Q: What chemical problem does this site pose?

A: The target, a DUF4304 domain-containing protein from the Bacteroidota/Chlorobiota group, presents aromatic and aliphatic side chains beside a polar loop. A binder has to cover the greasy parts while giving hydrogen-bond partners to any polar groups it buries. All structures and outcomes here come from prediction, and no binding was measured.

Q: The target sequence is MNQIKALYKYLISYFKNDWKFKDYPLKTWNNQNAEIDELKFGASFTNWTMFVAHGNRKEVAIDNLKIQFKDYKAKNDVLPRPGKKVPIQYAESTEIEKYEDIAIDFFDEIIEMDYFSCFISDHSSLHEFDIDTLEAVEKIKSKYHIELDEDLILVDIFKQIKFASA

The starting 90-residue minibinder, our first parent, is RRLTTLELLQAAATVATALANSLGLDPDSDLTTEPDDPDEVTVTLSFEDAEIEAVAVQTDDEGTVSLSYTIYDEDGDPIERGKHEVEIPD

This is the structural model for those sequences.
């Protein structure tokens, strides 16, 4: 149900140039047995997983999400497309998100994890993942034919991949 | 600045919720909290097949919060862990 609504909002989003709160696939829930009133209800946009607000009533959780959305829109030049998957934005991720198509393939092939299920930031490195780093470096060199820096920062790797493919 | 206990609980709840959503778990979950330590709080989301435990810790470096999580399978065995430090913008 939530994914069907998200698909609908996603398709409609191509007919709009400026997305407002109502254009996003709103999702609400009840946190059963929550001891803290402010956590009893939650609100989020489907596929925008880290964009979450809570409240003591469903309406309050939605209002708090609206405040977060207004703040996000004021601070960011670009909004995620409604209904499209967004990585877990626990920290600044503007740069790494510019390379999303490369990142999705890289995470699938090299890290063997779903990009959208990982905590990702502009400072993320290959060392942060539970993988054999030496084996991964050899696989990257073989697949993408690039040179790697010692710090293995993902944004820098993705930039190298993009440059090499141009 | 330092976050209040409620702000820490909200951060932990957000992390646990983000993980549940990314895994396709039903959001109507059993939520429990451990707010006894004002600088270290835990939020646990319990599902039929999994449990997600998120911990938020106010570090000694004011403006930084440690966010960690563990995902447990239905047998109670940890299958994934993570830890990240976040600077709090003000």
């Amino acid at each position: 149900m939530n994914q069907i609504k998200a698909l609908y909002k996603y398709l409609i989003s191509y007919f709009k140039n400026d997305w407002k709160f109502k254009d996003y696939p709103l999702k609400t829930w009840n946190n059963q047995n929550a001891e803290i009133d402010e956590l009893k209800f939650g609100a989020s946009f489907t596929n925008w997983t880290m964009f979450v607000a809570h409240g003591n009533r469903k309406e309050v959780a939605i209002d708090n999400l609206k405040i977060q959305f207004k703040d996000y829109k004021a601070k960011n030049d670009v909004l995620p497309r409604p209904g499209k998957k967004v990585p877990i934005q626990y920290a600044e991720s503007t740069e790494i998100e510019k390379y999303e198509d490369i990142a999705i393939d890289f995470f699938d092939e090299i890290i063997e994890m779903d990009y959208f299920s990982c905590f990702i930031s502009d400072h993320s490195s290959l060392h942060e993942f539970d993988i054999d780093t030496l084996e991964a470096v050899e696989k990257i060199k073989s697949k993408y034919h690039i040179e790697l820096d010692e710090d293995l920062i993902l944004v820098d790797i993705f930039k190298q991949i993009k440059f090499a493919s141009a | 600045r330092r976050l209040t206990t409620l702000e820490l609980l909200q951060a932990a709840a957000t992390v646990a919720t983000a993980l549940a959503n990314s895994l396709g778990l039903d959001p109507d979950s059993d939520l429990t909290t451990e707010p006894d330590d004002p600088d270290e709080v835990t939020v646990t989301l319990s599902f039929e097949d999994a449990e997600i435990e998120a911990v938020a810790v106010q570090t000694d470096d004011e403006g930084t919060v440690s966010l960690s999580y563990t995902i447990y399978d239905e047998d109670g065995d940890p299958i994934e862990r993570g830890k990240h430090e976040v600077e709090i913008p003000d």

What happens with Thr14 to Asn, in the binder's first helix?

A: Predicted affinity decreases. Thr14 rests against target Met50, whereas Asn meets Val52 and hydrogen-bonds to His54. The new bond apparently does not repay the lost nonpolar contact.

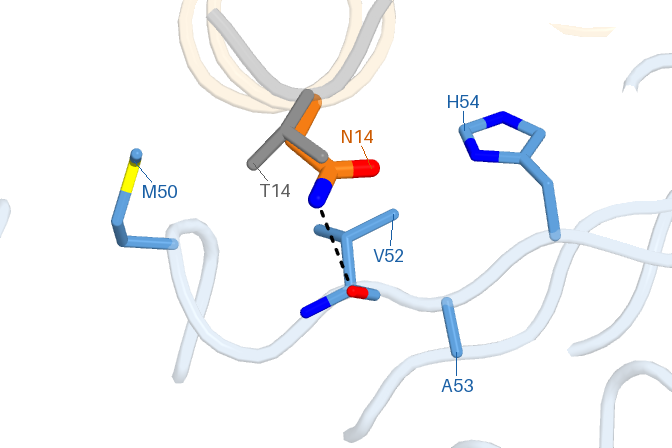
Thr14 to Asn near target Met50, Val52 and His54, with the old side chain gray, the new one orange and target residues blue. Throughout, dashed lines are the polar contacts of just the one model drawn; the text counts only contacts that most of the models share.

Q: What about Val15 to Pro in that helix, with Leu31 to Ile in the first strand?

A: This mutant scores below the parent. Pro still touches target Phe119, and Ile keeps Leu's contacts while adding target Leu39. Proline may strain the helix, but the replacements cannot be judged separately.

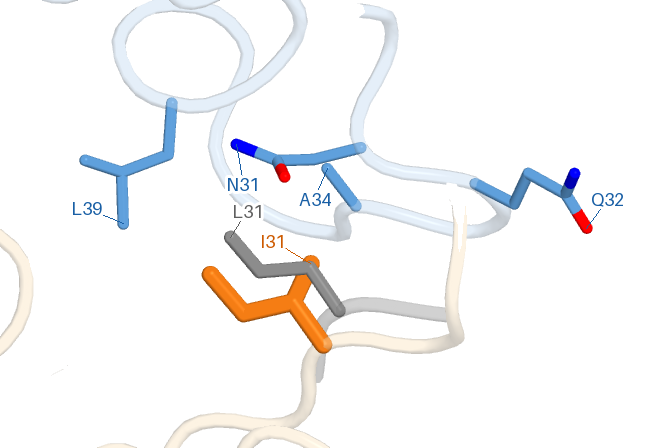
Leu31 to Ile, with target Asn31, Gln32, Ala34 and Leu39.

Q: And Thr33 to His, along the same strand?

A: It is predicted to diminish binding. His retains the contact with target Ile36 and hydrogen-bonds to Glu35, while binder Asp30 loses its packing against target Asn33. Threonine's branched shape may suit a strand better.

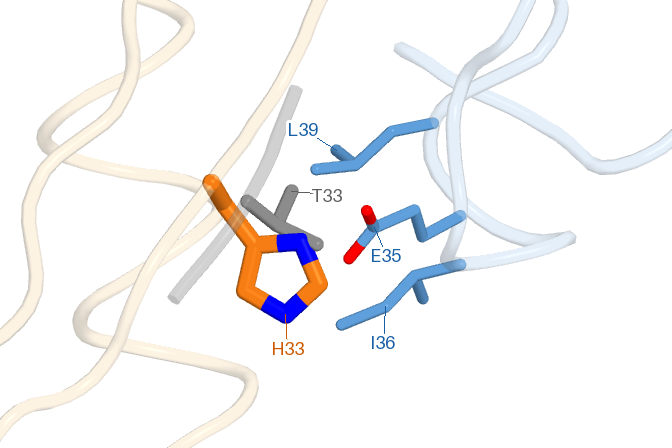
Thr33 to His beside target Glu35, Ile36 and Leu39.

Q: Suppose Thr14 goes to Gly?

A: The mutant is expected to be a weaker binder. It loses target Met50 and only grazes Val52 and His54. Glycine probably leaves the patch uncovered and loosens the helix.

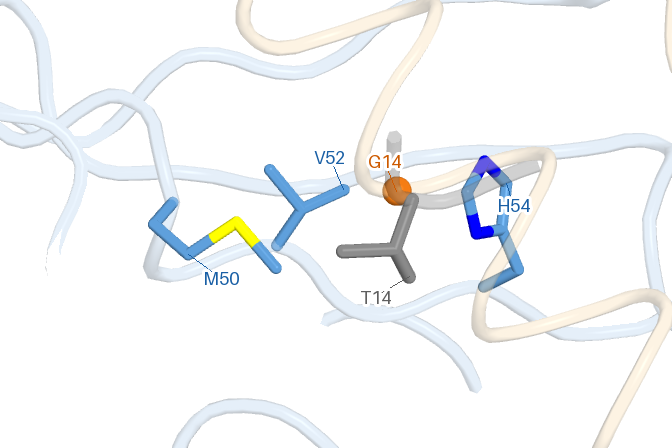
Thr14 to Gly, facing target Met50, Val52 and His54.

Q: How does Thr14 to Leu fare, with Asp28 to Glu in the loop after the helix?

A: Predicted affinity decreases. Leu preserves the contact with target Met50, but Glu lies against target Trp29 and gives up Asp's hydrogen bond to the Asn30 backbone. That lost bond may matter, though either replacement could be responsible.

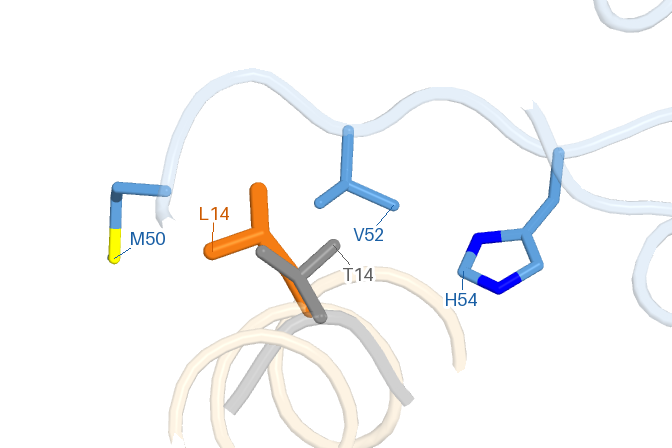
Thr14 to Leu, with target Met50, Val52 and His54.

Q: What of Ser22 to Lys in the helix, plus Tyr69 to Lys in the fourth strand?

A: The pair scores far below the parent. Position 22 leaves target Ser117 for Thr49 and Phe116, hydrogen-bonding to the latter's backbone. Lys69 still touches target Phe119, but without an aromatic ring. Putting charges beside nonpolar surface could be costly at either position.

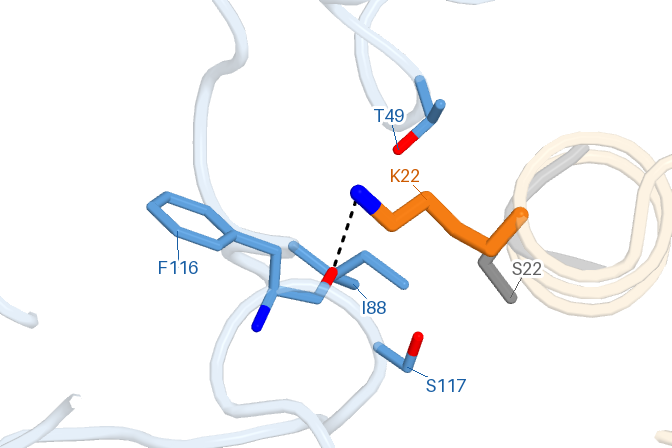
Ser22 to Lys among target Thr49, Ile88, Phe116 and Ser117.

Q: And Pro27 to Ala, in the loop?

A: Predicted affinity is about unchanged. Pro's contacts with target Lys27 and Trp29 disappear, but binder Asp26 forms a salt bridge with Lys27 and binder Asp28 settles against target Asn30, perhaps compensating.

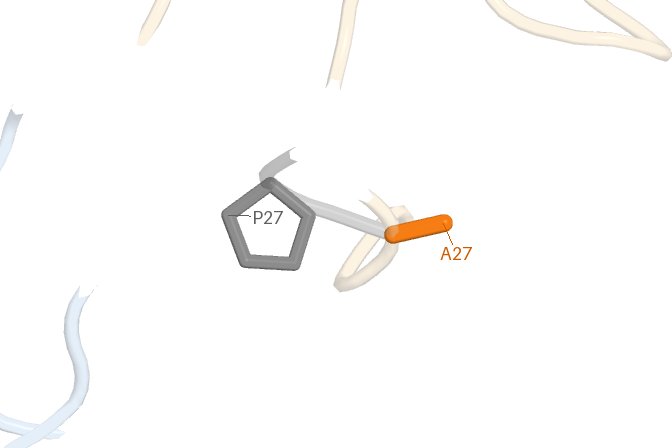
Pro27 to Ala, with the old binder overlaid on the new pose and no target residue near enough to draw.

Q: What does Ser29 to Pro do in that loop?

A: It is predicted to boost binding, so this mutant becomes the parent. The backbone hydrogen bond with target Gln32 survives, and the ring meets target Trp29. Binder Leu31 gains target Leu39, while binder Pro27 loses target Lys27. Proline plausibly holds the loop in a shape suited to backbone pairing.

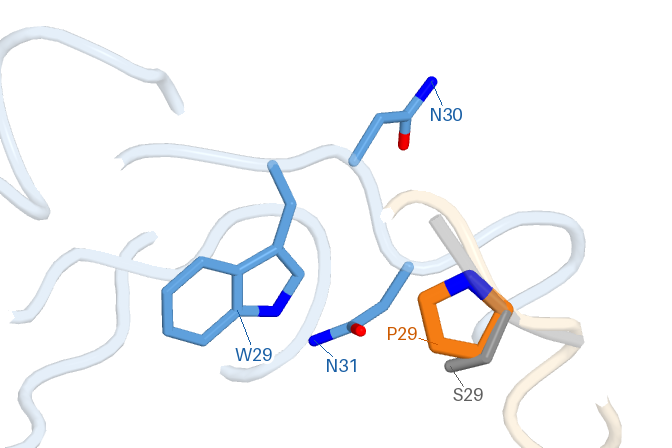
Ser29 to Pro beside target Trp29, Asn30 and Asn31.

Q: Back in the helix, what about Ala18 to Ser?

A: It scores below the parent. Ser keeps Ala's contacts with target Thr49 and Met50 and adds a hydrogen bond to the Thr49 backbone. Stripping water from the hydroxyl may cost more than that bond returns.

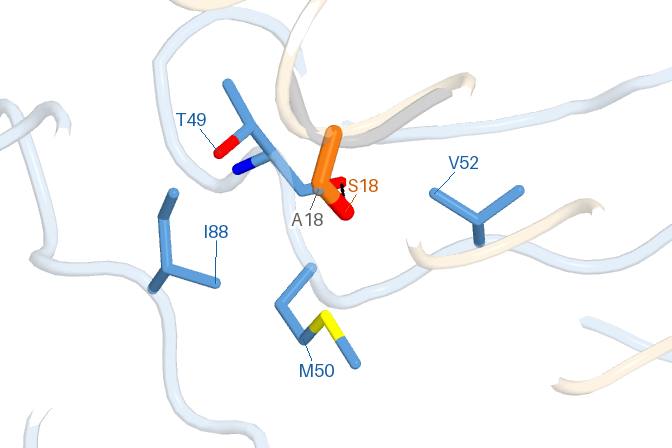
Ala18 to Ser, with target Thr49, Met50, Val52 and Ile88.

Q: And Asn21 to His, a turn further along?

A: This is expected to be a stronger binder and is carried forward. Asn hydrogen-bonds to target Lys27 and touches Thr49. His drops the bond but nestles against Lys27, Trp29 and Thr49, and binder Thr14 gains target Val52. A flat ring seems to cover this surface better than an amide.

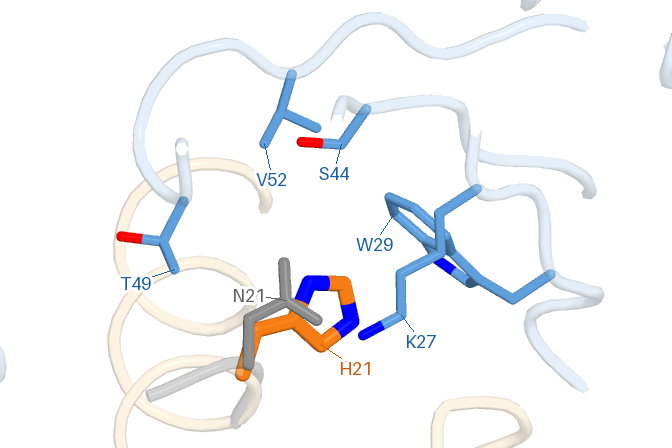
Asn21 to His among target Lys27, Trp29, Ser44, Thr49 and Val52.

Q: How about Leu19 to Tyr, also in the helix?

A: Predicted affinity decreases. Leu touches target Phe119, and Tyr extends to Ile88 and Ser117 as well. The contacts alone do not explain the decline.

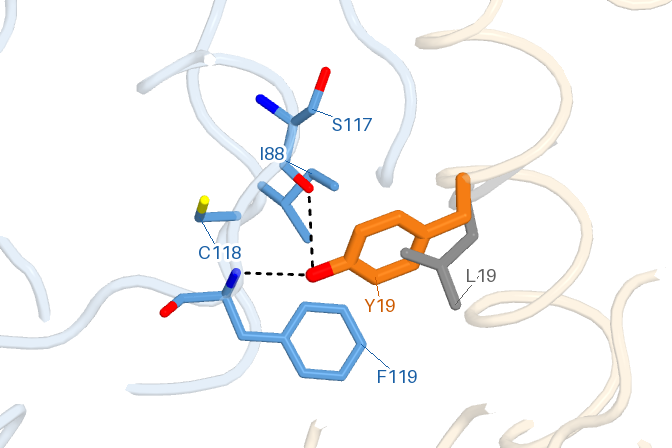
Leu19 to Tyr near target Ile88, Ser117, Cys118 and Phe119.

Q: Then Ala18 to Met, with Glu87 to Thr in the fifth strand?

A: Together they are predicted to diminish binding. Met reaches beyond target Thr49 and Met50 to Ile88, Tyr90 and Phe119, while Thr87 loses Glu's faint touch on Tyr90. Binder Thr14 and His21 lose target Met50 and Thr49, respectively. Met's bulk may shift the helix, though its effect is not isolated.

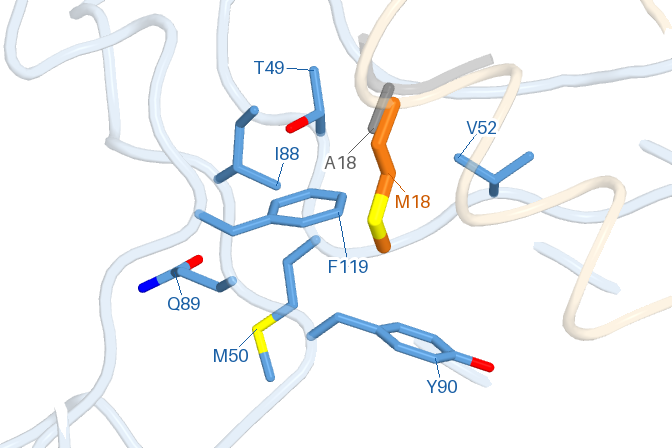
Ala18 to Met, with target residues including Thr49, Met50, Ile88, Tyr90 and Phe119.

Q: What about His84 to Phe, in that strand?

A: It scores level with the parent, which stays. Both rings lie against target Tyr90 and Phe119, suggesting that histidine's polarity adds little here.

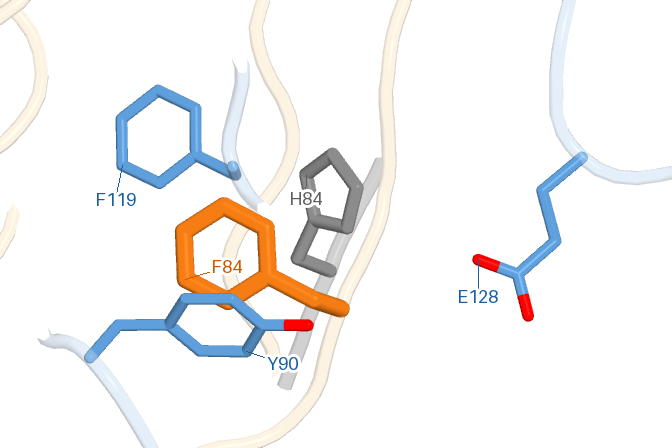
His84 to Phe beside target Tyr90, Phe119 and Glu128.

Q: And binder Asp30 to Asn, in the first strand?

A: Predicted affinity hardly moves, and Asp stays. The hydrogen bond to target Asn33 persists despite less packing, so the charge appears dispensable.

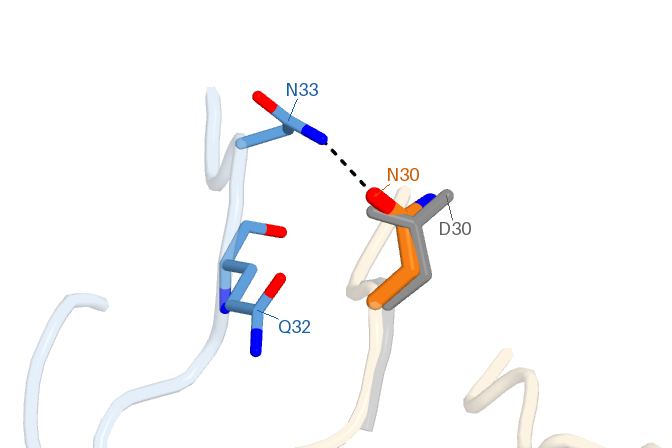
Asp30 to Asn, facing target Gln32 and Asn33.

Q: What follows from Pro29 to Val?

A: The mutant is expected to be a much weaker binder. Val keeps the backbone bond with target Gln32, adds backbone pairing with target Asn30 and touches Asn31. These gains do not explain the result, but since Ser also trails Pro, the ring's constraint may be what counts.

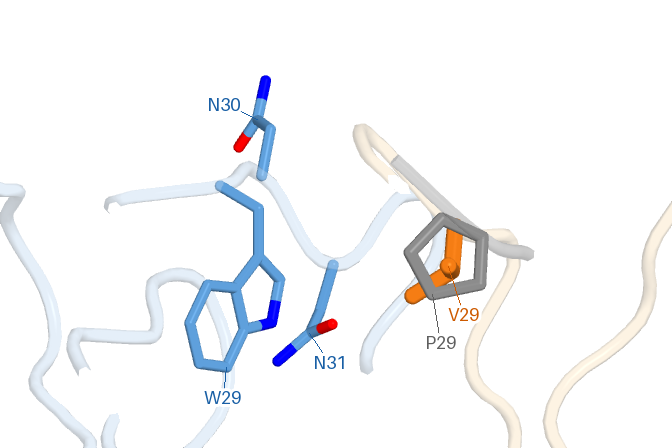
Pro29 to Val near target Trp29, Asn30 and Asn31.

Q: How do Thr14 to Arg and Pro27 to Gly fare together?

A: Predicted affinity increases, and both enter the parent. Arg, like Thr, contacts target Met50 and Val52, presumably through its aliphatic stem. Pro27 has no stable contact in this parent, and Gly merely brushes target Trp29. Binder Val15 gains target Met50, and the binder's Asp28 backbone hydrogen-bonds to target Gln32. A more flexible loop may help, but neither replacement earns the credit alone.

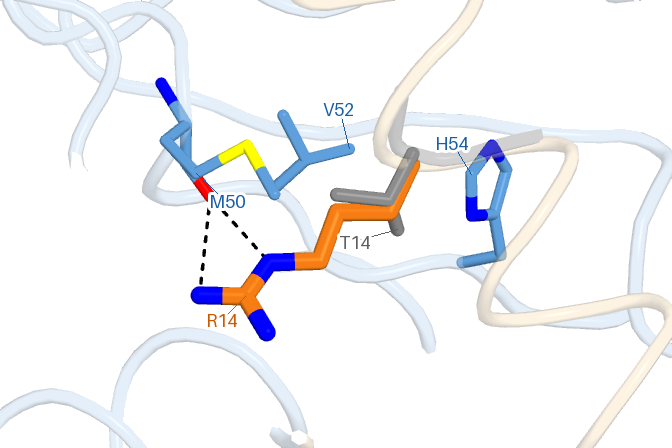
Thr14 to Arg, with target Met50, Val52 and His54.

Q: And Arg14 to Glu, with Glu87 to Phe?

A: This mutant scores below the parent. Position 14 keeps target Val52 but loses Met50, as do binder Val15 and Ala18. Phe87 forfeits Glu's backbone bond with target Tyr90 and its contact with Ala91. Either loss could account for the decline.

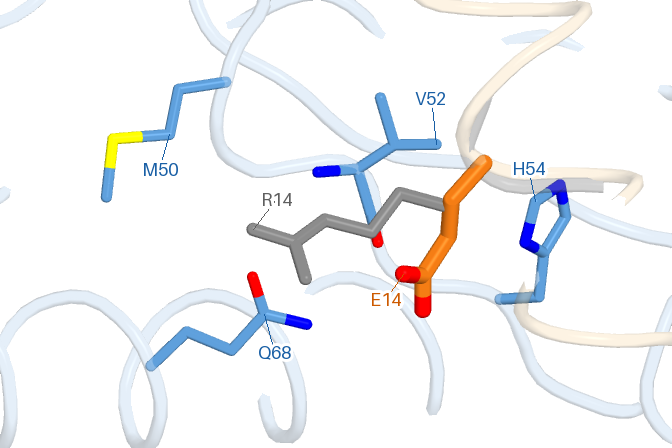
Arg14 to Glu near target Met50, Val52, His54 and Gln68.

Q: Which design is best overall?

A: The one combining Thr14 to Arg, Asn21 to His, Pro27 to Gly and Ser29 to Pro. It scores far above the start, with a confidently predicted interface.

Its sequence is RRLTTLELLQAAARVATALAHSLGLDGDPDLTTEPDDPDEVTVTLSFEDAEIEAVAVQTDDEGTVSLSYTIYDEDGDPIERGKHEVEIPD

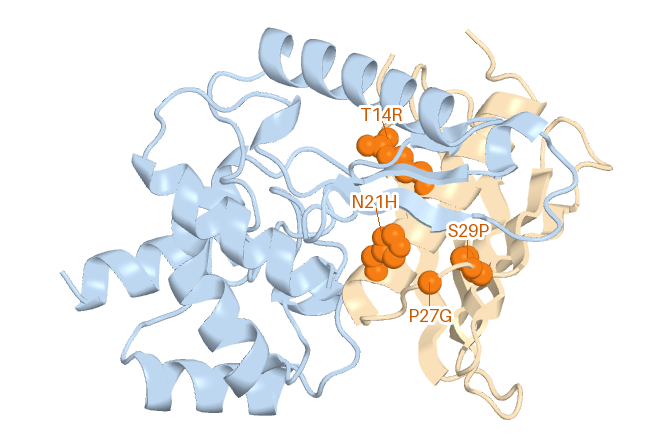
The final complex, with the target pale blue, the binder pale orange and side chains that differ from the start as orange spheres.

Q: What does this target want from a binder?

A: The predictions favor a helix covering target Trp29, Thr49, Met50 and Val52. That means a small nonpolar Ala at binder position 18, a His ring at 21, and a side chain at 14 that reaches Met50, with Arg favored in the company of Gly27. Binder Val15, Leu19, Tyr69 and a ring at 84 surround target Phe119, while that ring and Val86 meet Tyr90. Along the polar loop, the models favor Pro at 29, backbone pairing from binder Pro29 and Leu31 to target Gln32, and Asp or Asn at 30 for target Asn33.

They disfavor Asn or Gly at 14, Ser at 18, Tyr at 19, His at 33 and especially Val at 29. Proline within the helix, Met at 18 and lysines at 22 and 69 are also suspect, though seen only in combinations. Extra contacts or hydrogen bonds alone are a poor guide to predicted affinity here.